# Mutating a nanobody against a bacterial carrier domain-containing protein

The target is a carrier domain-containing protein from Bacteria.

Target sequence: MDAPELDSYIRRKFAEHAEVPEDELFQSGVTLADVVGRSPRMTNSIDLMESFARTANSLRKDHGIRVRLPALPLDTPLTEVVALFLAECERQQPGAVA

Starting nanobody: QVQLQESGGGLVQAGGSLRLSCAVSGSISSFYDMGWYRQAPGKQREFVASIHSDGSTFYRDSVKGRFTISRDNAKNTVYLQMNSLKPEDTAVYYCNALYIYGGGWRSLIKYWGQGTQVTVSS

Structure prediction before any mutation:
Amino acid sequence: MDAPELDSYIRRKFAEHAEVPEDELFQSGVTLADVVGRSPRMTNSIDLMESFARTANSLRKDHGIRVRLPALPLDTPLTEVVALFLAECERQQPGAVA
Amino acid sequence: QVQLQESGGGLVQAGGSLRLSCAVSGSISSFYDMGWYRQAPGKQREFVASIHSDGSTFYRDSVKGRFTISRDNAKNTVYLQMNSLKPEDTAVYYCNALYIYGGGWRSLIKYWGQGTQVTVSS
Repeated sequence: MDAPELDSYIRRKFAEHAEVPEDELFQSGVTLADVVGRSPRMTNSIDLMESFARTANSLRKDHGIRVRLPALPLDTPLTEVVALFLAECERQQPGAVA
Repeated sequence: QVQLQESGGGLVQAGGSLRLSCAVSGSISSFYDMGWYRQAPGKQREFVASIHSDGSTFYRDSVKGRFTISRDNAKNTVYLQMNSLKPEDTAVYYCNALYIYGGGWRSLIKYWGQGTQVTVSS
């Protein structure tokens, strides 16, 4: 998968697992705390971590990519989190740049 | 202990205006984010608008230009000015507040109000 395809995949899968429409999540300035606020099912940061874990599991199952993110402050912009996901995916892909 | 109380809902004709208020009482006086959600019968609750403590605002696309969120931090109150109302805006409107404590993957507490009915007739 190329970078635009991975970016689109990550955003779609995370929105699915968070149960928030993608266009409500990926507005400029939206943070991890805002994800918890906007999700109908999330009540705390553990639920947020679960949605990231489900997204990582989808990447493993669908594309063989193994990704883990560090703990991040809740005021981290969601677009920065997706960028970290994407960078780790690109590093882990078989046959990527040596 | 934190309580959120909405007011300002009611019945209004299409094209009309309403202003919702949400007063926060209790031991917490500083919130990261305050906002409004709505739920129509048979539908999922959906985001309407929110305002961060730094004044940054966020809106659902379908309400941009018609609704304005504002915050009075001294009164711990958030307002939603709703103009050019449409029948599609009919819903129970819920106030919401987010409190964050600690660093890293720390605790976040999500508080909800009881809801106020907004009905827009054609």

Every structure and binding effect described here is inferred by computation, not observed in an experiment.

## 1. H52T/F58L/L98V/W105T

The parent sequence, meaning the best design so far, is at first the starting nanobody; residues are numbered sequentially along each chain. This mutant changes two CDR2 and two CDR3 residues. In the parent, binder His52 hydrogen-bonds to target Asp34, Phe58 packs on Gly29 and Val30, Leu98 on Gly37, and Trp105 on Met49, Ala71 and Leu72.

Given H52T/F58L/L98V/W105T, the mutant is expected to fall far short of the parent sequence in binding the target. No trustworthy placement emerges, so new contacts can't be read. All four side chains shrink, and lost packing may contribute, but the mutations can't be separated. The parent stays.

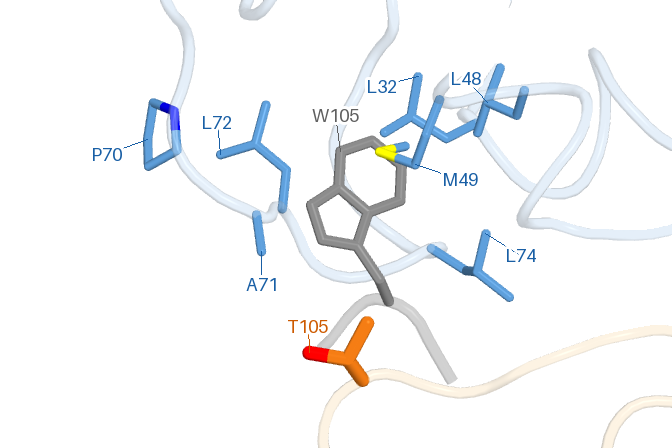
W105T beside target residues Met49, Ala71 and Leu72, with the old side chain in gray, the new one in orange and the target in blue. The close-ups each come from a single predicted structure, whose polar contacts are dashed; the description keeps to bonds found in a majority of the models.

## 2. D33P/L108P

Two prolines go in. Binder Asp33, in CDR1, sits near target Asp34, which has the same charge. Leu108, in CDR3, packs on Ala33, Val36 and Leu74.

With D33P/L108P in place, the binder is predicted to grip the target about as tightly as the parent sequence does. Pro33 packs on Ala33 and Asp34, while Pro108 shifts to Asn44 and Leu74. Binder Ser50 gains a hydrogen bond to Arg38, but Tyr32 loses one to Thr31; such gains and losses may cancel. The parent is unchanged.

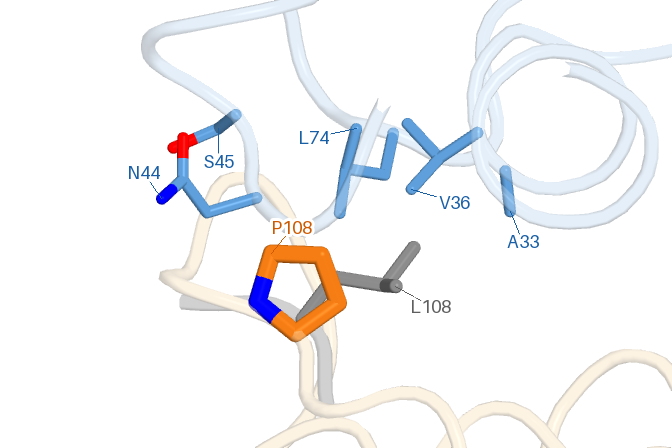
L108P near target residues Ala33, Val36, Asn44 and Leu74.

## 3. K110G

This single mutation strips the side chain from Lys110 in CDR3. That side chain hydrogen-bonds to the backbone of target Val36, Ser39 and Met42, and packs on Val36 and Gly37.

Judged against the parent sequence, K110G is predicted to confer severely diminished binding to the target. The model finds no reliable pose. Glycine has no side chain to replace those hydrogen bonds, which is the likely reason. Lys110 stays.

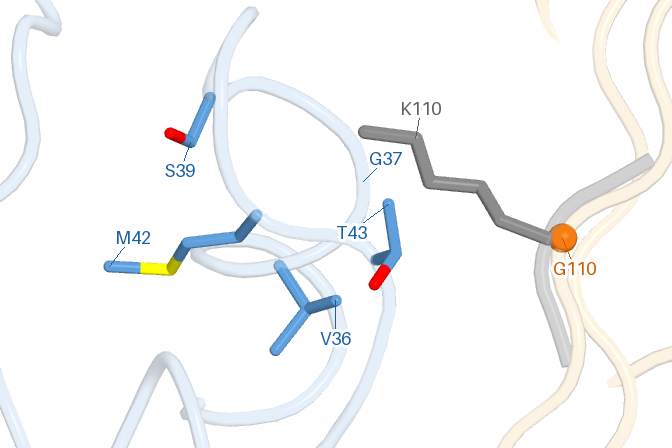
K110G, laid onto the earlier design's pose, with target residues Val36, Gly37, Ser39 and Met42.

## 4. Y32F/D33N/Y99D

Two mutations fall in CDR1 and one in CDR3. Binder Tyr32 hydrogen-bonds to target Thr31 and packs on Ala33; Asp33 lies near like-charged Asp34; Tyr99 has no steady contact.

It is Y32F/D33N/Y99D whose consequences are modelled here: binding improves. Phe32 and Asp99 make no steady contact, and Asn33 only grazes Ala33 and Asp34. Elsewhere, binder Asn96 gains a hydrogen bond to the backbone of Gly37. Removing a negative charge near Asp34 may help, though the three mutations aren't isolated. All three carry forward.

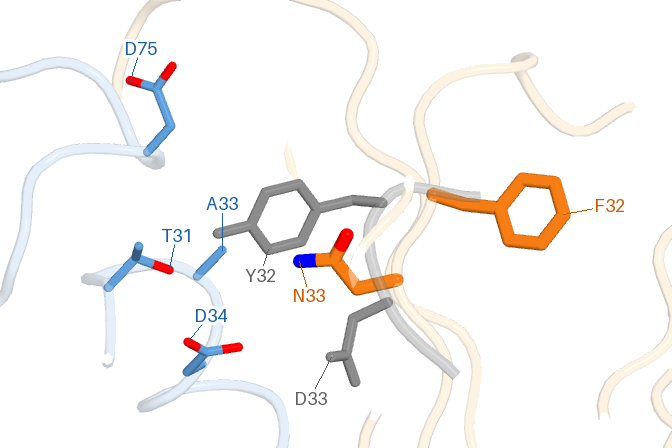
Y32F and D33N near target residues Thr31, Ala33 and Asp34.

## 5. L98F

Leu98, in CDR3, now packs on target Ala33 and Gly37. This mutant swaps it for a larger, aromatic phenylalanine.

L98F likely disfavors complex formation, according to the prediction, leaving the mutant worse than the parent sequence. Phe98 has no dependable modelled position, so the contacts don't explain the result. Leu98 remains.

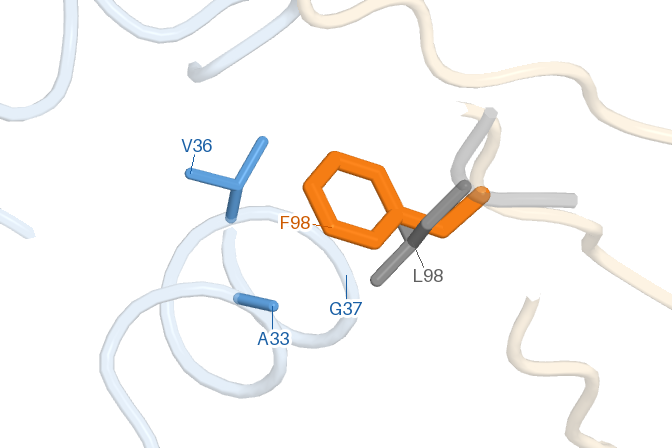
L98F with target residues Ala33, Val36 and Gly37.

## 6. W105G

Here the large aromatic side chain of Trp105, in CDR3, is removed. It packs on target Ser45, Met49 and Ala71, and its backbone hydrogen-bonds to Ser45.

Given W105G, the mutant is expected to surpass the parent sequence in binding the target. Gly105 instead forms a backbone-to-backbone hydrogen bond with Leu74. Glycine's small size and flexibility may suit this stretch of loop better than a bulky ring. Gly105 joins the parent.

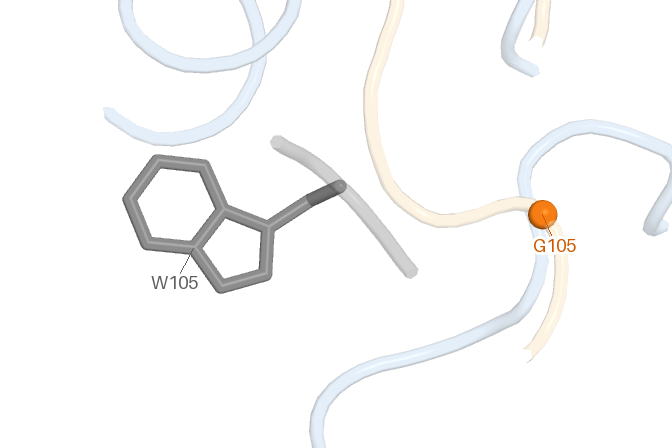
W105G, with the old binder laid onto the new pose; no target residue is close enough to be drawn.

## 7. I109T

Ile109, late in CDR3, makes only light contact with target Thr43 and Asn44. Threonine is smaller and more polar.

With I109T in place, the binder is predicted to grip the target more loosely than the parent sequence does. Thr109 keeps no steady contact, although the backbone of binder Arg106 gains a hydrogen bond to Ser45. Losing a nonpolar side chain at the edge of the contact may matter here. Ile109 is kept.

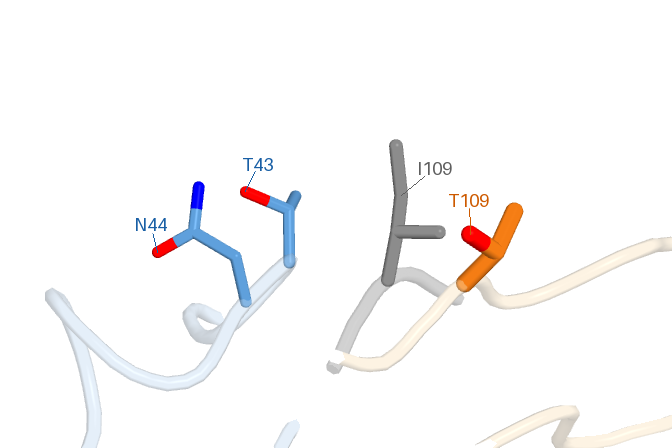
I109T near target residues Thr43 and Asn44.

## 8. F58Q/N96T/L108R/I109T

This mutant alters one CDR2 and three CDR3 residues. Phe58 packs on target Gly29 and Val30; Asn96 hydrogen-bonds to the Gly37 backbone; Leu108 packs on Ala33, Val36 and Leu74, with backbone hydrogen bonds to Ser45; Ile109 grazes Thr43 and Asn44.

Judged against the parent sequence, F58Q/N96T/L108R/I109T is predicted to confer far weaker binding to the target. No pose can be trusted. Arg108 would put a charge among largely nonpolar neighbors, a plausible but unisolated cause. The parent stands.

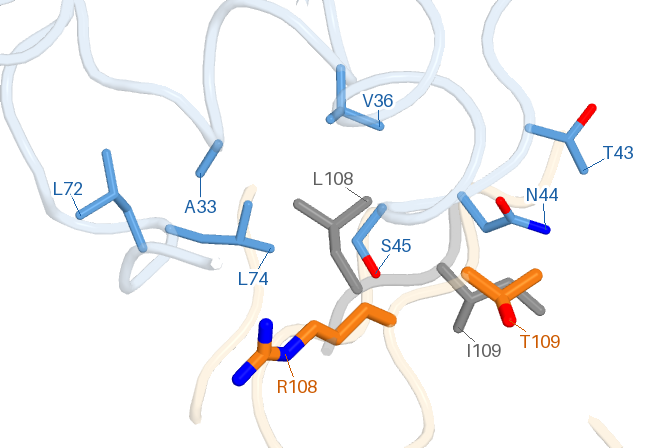
L108R and I109T near target residues Ala33, Val36, Asn44 and Leu74.

## 9. F58L/Y59E/L98A/I100R

Two CDR2 and two CDR3 positions change. Phe58 packs on target Gly29 and Val30, Tyr59 lightly meets Gln27, Leu98 packs on Gly37, and Ile100 packs on Ala33.

It is F58L/Y59E/L98A/I100R whose consequences are modelled here: binding worsens greatly. The new side chains have no reliable placement. Two mutations introduce charge and two trim nonpolar bulk, so either kind of change could contribute. None is adopted.

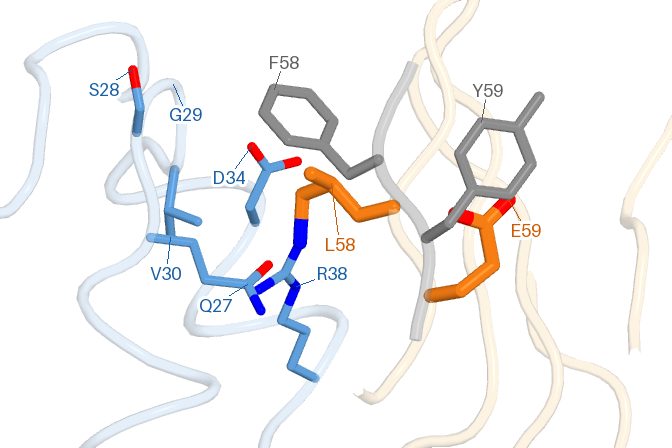
F58L and Y59E near target residues Gln27, Gly29 and Val30.

## 10. L98F/R106M

Both mutations are in CDR3. Leu98 packs on target Gly37, and Arg106 packs on Ala71.

L98F/R106M likely disfavors complex formation, with binding predicted to be worse than the parent sequence's. Phe98 reaches Ala33, Asp34 and Gly37, while Met106 packs on Ala71 and Leu72 and gains a backbone hydrogen bond to Ser45. But binder Asn96 loses its hydrogen bond to Gly37, and Lys110 loses a backbone one to Thr43. Those losses may outweigh the added packing. The parent holds.

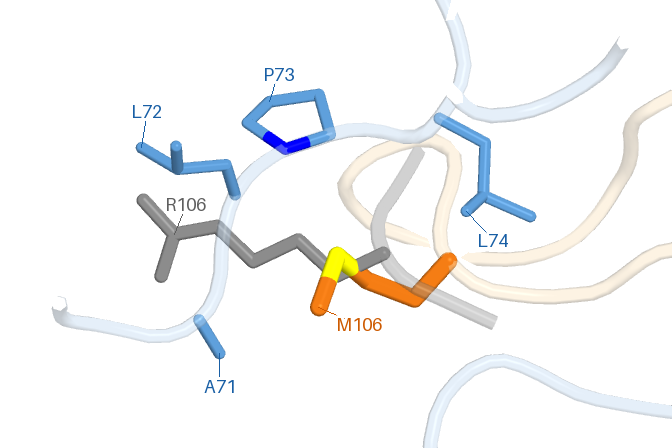
R106M near target residues Ala71, Leu72 and Pro73.

## 11. N33D/G104I

This mutant restores aspartate at CDR1 position 33 and puts isoleucine at CDR3 position 104. Asn33 lightly touches target Ala33 and Asp34; Gly104 lightly touches Pro73.

Given N33D/G104I, the mutant is expected to fall short of the parent sequence in binding the target. The modelled pose changes: Asp33 now hydrogen-bonds to Ser45 and packs on Ile46, while Ile104 has no steady contact. Returning a negative charge near Asp34 may disfavor the old arrangement. Asn33 and Gly104 remain.

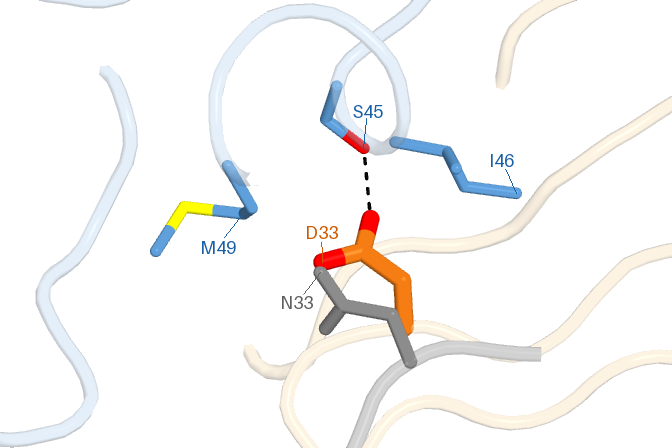
N33D, with the old binder laid onto the new pose, near target residues Ser45 and Ile46.

## 12. F58V/L98Y

In CDR2, Phe58 packs on target Gly29 and Val30; in CDR3, Leu98 packs on Gly37. The first becomes smaller, the second larger and aromatic.

With F58V/L98Y in place, the binder is predicted to grip the target more tightly than the parent sequence does. Val58 packs on Gln27 and Gly29. Tyr98 packs on Ala33, Asp34 and Gly37 and hydrogen-bonds to Asp34. Tyrosine's polar hydroxyl, absent from phenylalanine, may help, though the pair isn't separated. Both carry forward.

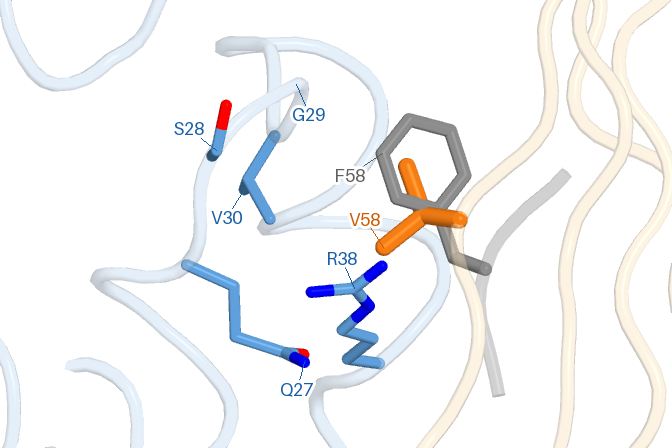
F58V near target residues Gln27, Gly29 and Val30.

## 13. Y98N/G105S

Both mutations are in CDR3. Tyr98 packs on target Ala33, Asp34 and Gly37 and hydrogen-bonds to Asp34; Gly105 shares a backbone hydrogen bond with Leu74.

Judged against the parent sequence, Y98N/G105S is predicted to confer much poorer binding to the target. No credible pose appears. Asparagine is polar but lacks tyrosine's aromatic bulk, a possible factor alongside the loss of glycine. The parent stays.

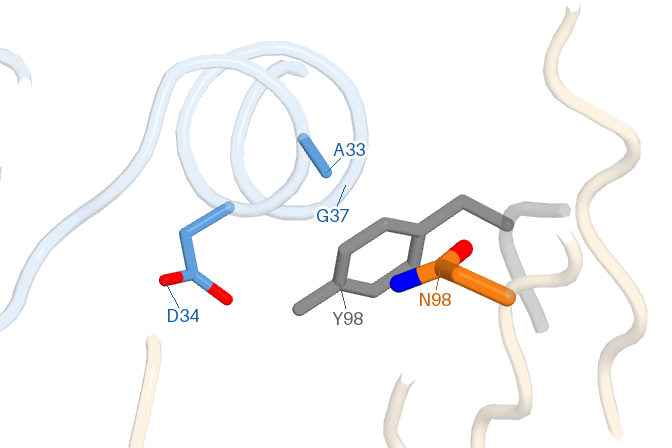
Y98N near target residues Ala33, Asp34 and Gly37.

## 14. V58T/Y98R

Val58, in CDR2, packs on target Gln27 and Gly29. Tyr98, in CDR3, packs on Ala33, Asp34 and Gly37 and hydrogen-bonds to Asp34.

It is V58T/Y98R whose consequences are modelled here: binding worsens sharply. The pose is unreliable. Arginine's charge is opposite to that of Asp34, yet this evidently doesn't rescue the pair; poor compatibility with nonpolar Ala33 may contribute. Neither is kept.

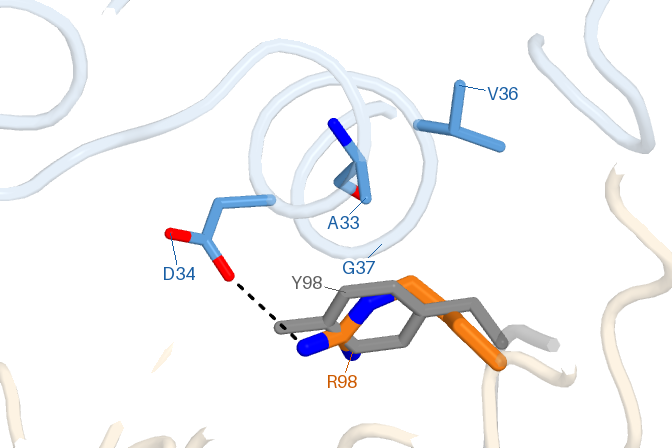
Y98R near target residues Ala33, Asp34 and Gly37.

## 15. G105R/L108N/I109L

Three CDR3 residues change. Gly105 shares a backbone hydrogen bond with target Leu74; Leu108 packs on Ala33, Val36 and Leu74 and has backbone hydrogen bonds to Ser45; Ile109 grazes Thr43 and Asn44.

G105R/L108N/I109L likely disfavors complex formation strongly, according to the prediction. New contacts can't be assigned with confidence. Polar Asn108 is a poor match for nonpolar surroundings, but bulky Arg105 may be equally to blame. The parent is unchanged.

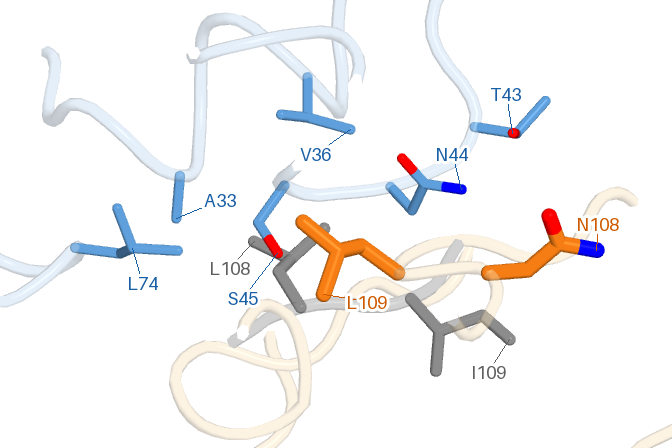
L108N and I109L, laid onto the earlier design's pose, near target residues Ala33, Val36, Asn44 and Leu74.

## 16. G104S/L108Y

In CDR3, Gly104 lightly touches target Pro73, while Leu108 packs on Ala33, Val36 and Leu74 and holds Ser45 through its backbone.

Given G104S/L108Y, the mutant is expected to fall far short of the parent sequence in binding the target. The model offers no firm pose. Tyrosine is larger and more polar than leucine, which may suit this contact poorly, though G104S is also present. Leu108 stays.

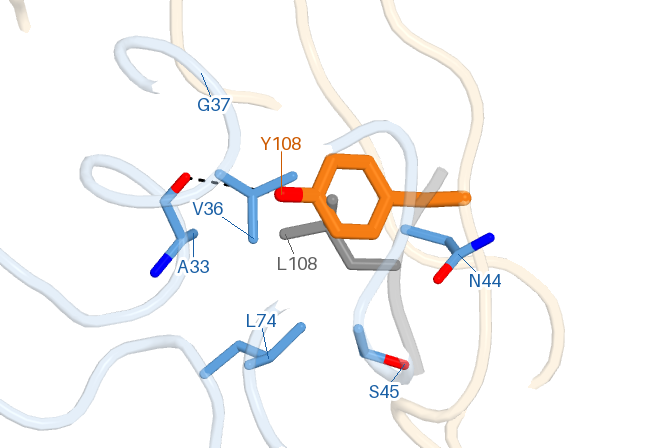
L108Y near target residues Ala33, Val36, Ser45 and Leu74.

## 17. S53N/Y98L/G104D/R106F

One CDR2 and three CDR3 residues change. Ser53 has no steady contact. Tyr98 packs on target Ala33, Asp34 and Gly37 and hydrogen-bonds to Asp34; Gly104 grazes Pro73; Arg106 packs on Ala71 and Leu72.

With S53N/Y98L/G104D/R106F in place, the binder is predicted to grip the target more tightly than the parent sequence does. Leu98 packs on Ala33, Val36 and Gly37. Phe106 packs on Ala71, Leu72 and Pro73, with a backbone hydrogen bond to Ser45. Asn53 and Asp104 make no steady contact. Phenylalanine's nonpolar ring may suit its patch, but credit remains shared. All four carry forward.

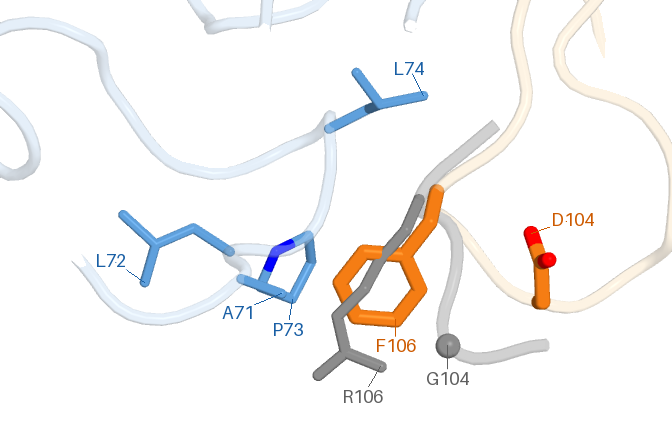
R106F and G104D near target residues Ala71, Leu72 and Pro73.

## 18. L98W/F106I/L108T

Three CDR3 residues change. Leu98 packs on target Ala33, Val36 and Gly37; Phe106 on Ala71, Leu72 and Pro73; Leu108 on Ala33, Val36, Asn44 and Leu74.

Judged against the parent sequence, L98W/F106I/L108T is predicted to confer far weaker binding to the target. No dependable pose remains. Threonine's smaller, more polar side chain may weaken the Leu108 contact, but the other two changes are equally unseparated. The parent stands.

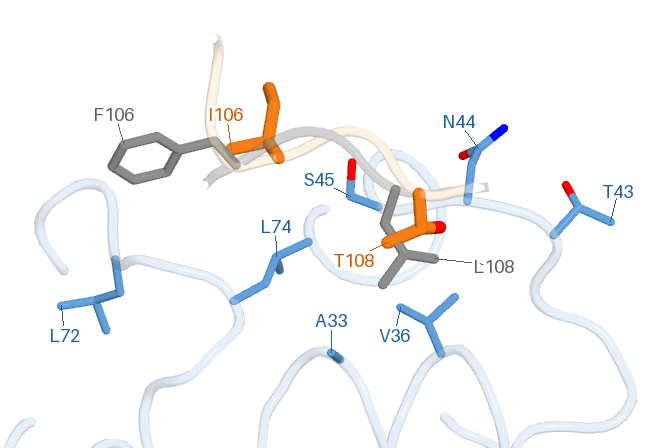
L108T and F106I near target residues Ala33, Val36, Ala71 and Leu74.

## The final design

The best design overall is the S53N/Y98L/G104D/R106F mutant, predicted to bind far better than the starting nanobody.

Final sequence: QVQLQESGGGLVQAGGSLRLSCAVSGSISSFFNMGWYRQAPGKQREFVASIHNDGSTVYRDSVKGRFTISRDNAKNTVYLQMNSLKPEDTAVYYCNALDIYGGDGFSLIKYWGQGTQVTVSS

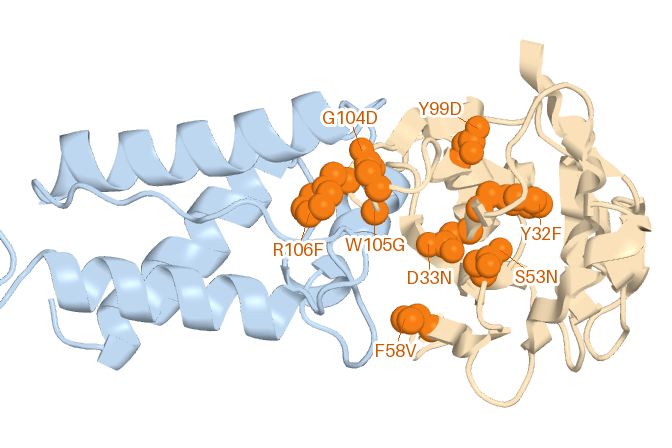
The whole final complex, with the target in pale blue, the binder in pale orange and the side chains that differ from the start as orange spheres.

## What this target wants from a binder

The predictions favor a CDR3 that combines nonpolar packing with backbone hydrogen bonds. Lys110 has the clearest case: removing its side chain alone is predicted to be severely damaging, so keep its long, polar reach to the backbone of target Val36, Ser39 and Met42. Keep Ile109 too, since threonine alone is predicted to weaken binding.

At position 108, favor leucine against Ala33, Val36 and Leu74. Mutants with arginine, asparagine, tyrosine or threonine there all fare far worse, always alongside other changes; proline, paired with D33P, comes out about even. Position 98 accepts leucine, and tyrosine in one favorable pair, while phenylalanine alone is predicted to hurt. Avoid assuming that any aromatic, or a positive charge near Asp34, will do.

Glycine at 105 is favored over tryptophan in a direct comparison; serine and arginine appear only in poor combinations. Phenylalanine at 106 suits the Ala71, Leu72 and Pro73 patch in the final model, though its own contribution is unproven. In CDR2, valine at 58 belongs to a favorable pair, and His52 is worth keeping for its hydrogen bond to Asp34. In CDR1, the predictions lean toward avoiding aspartate at 33, near that same target acid, but no mutant tests this alone.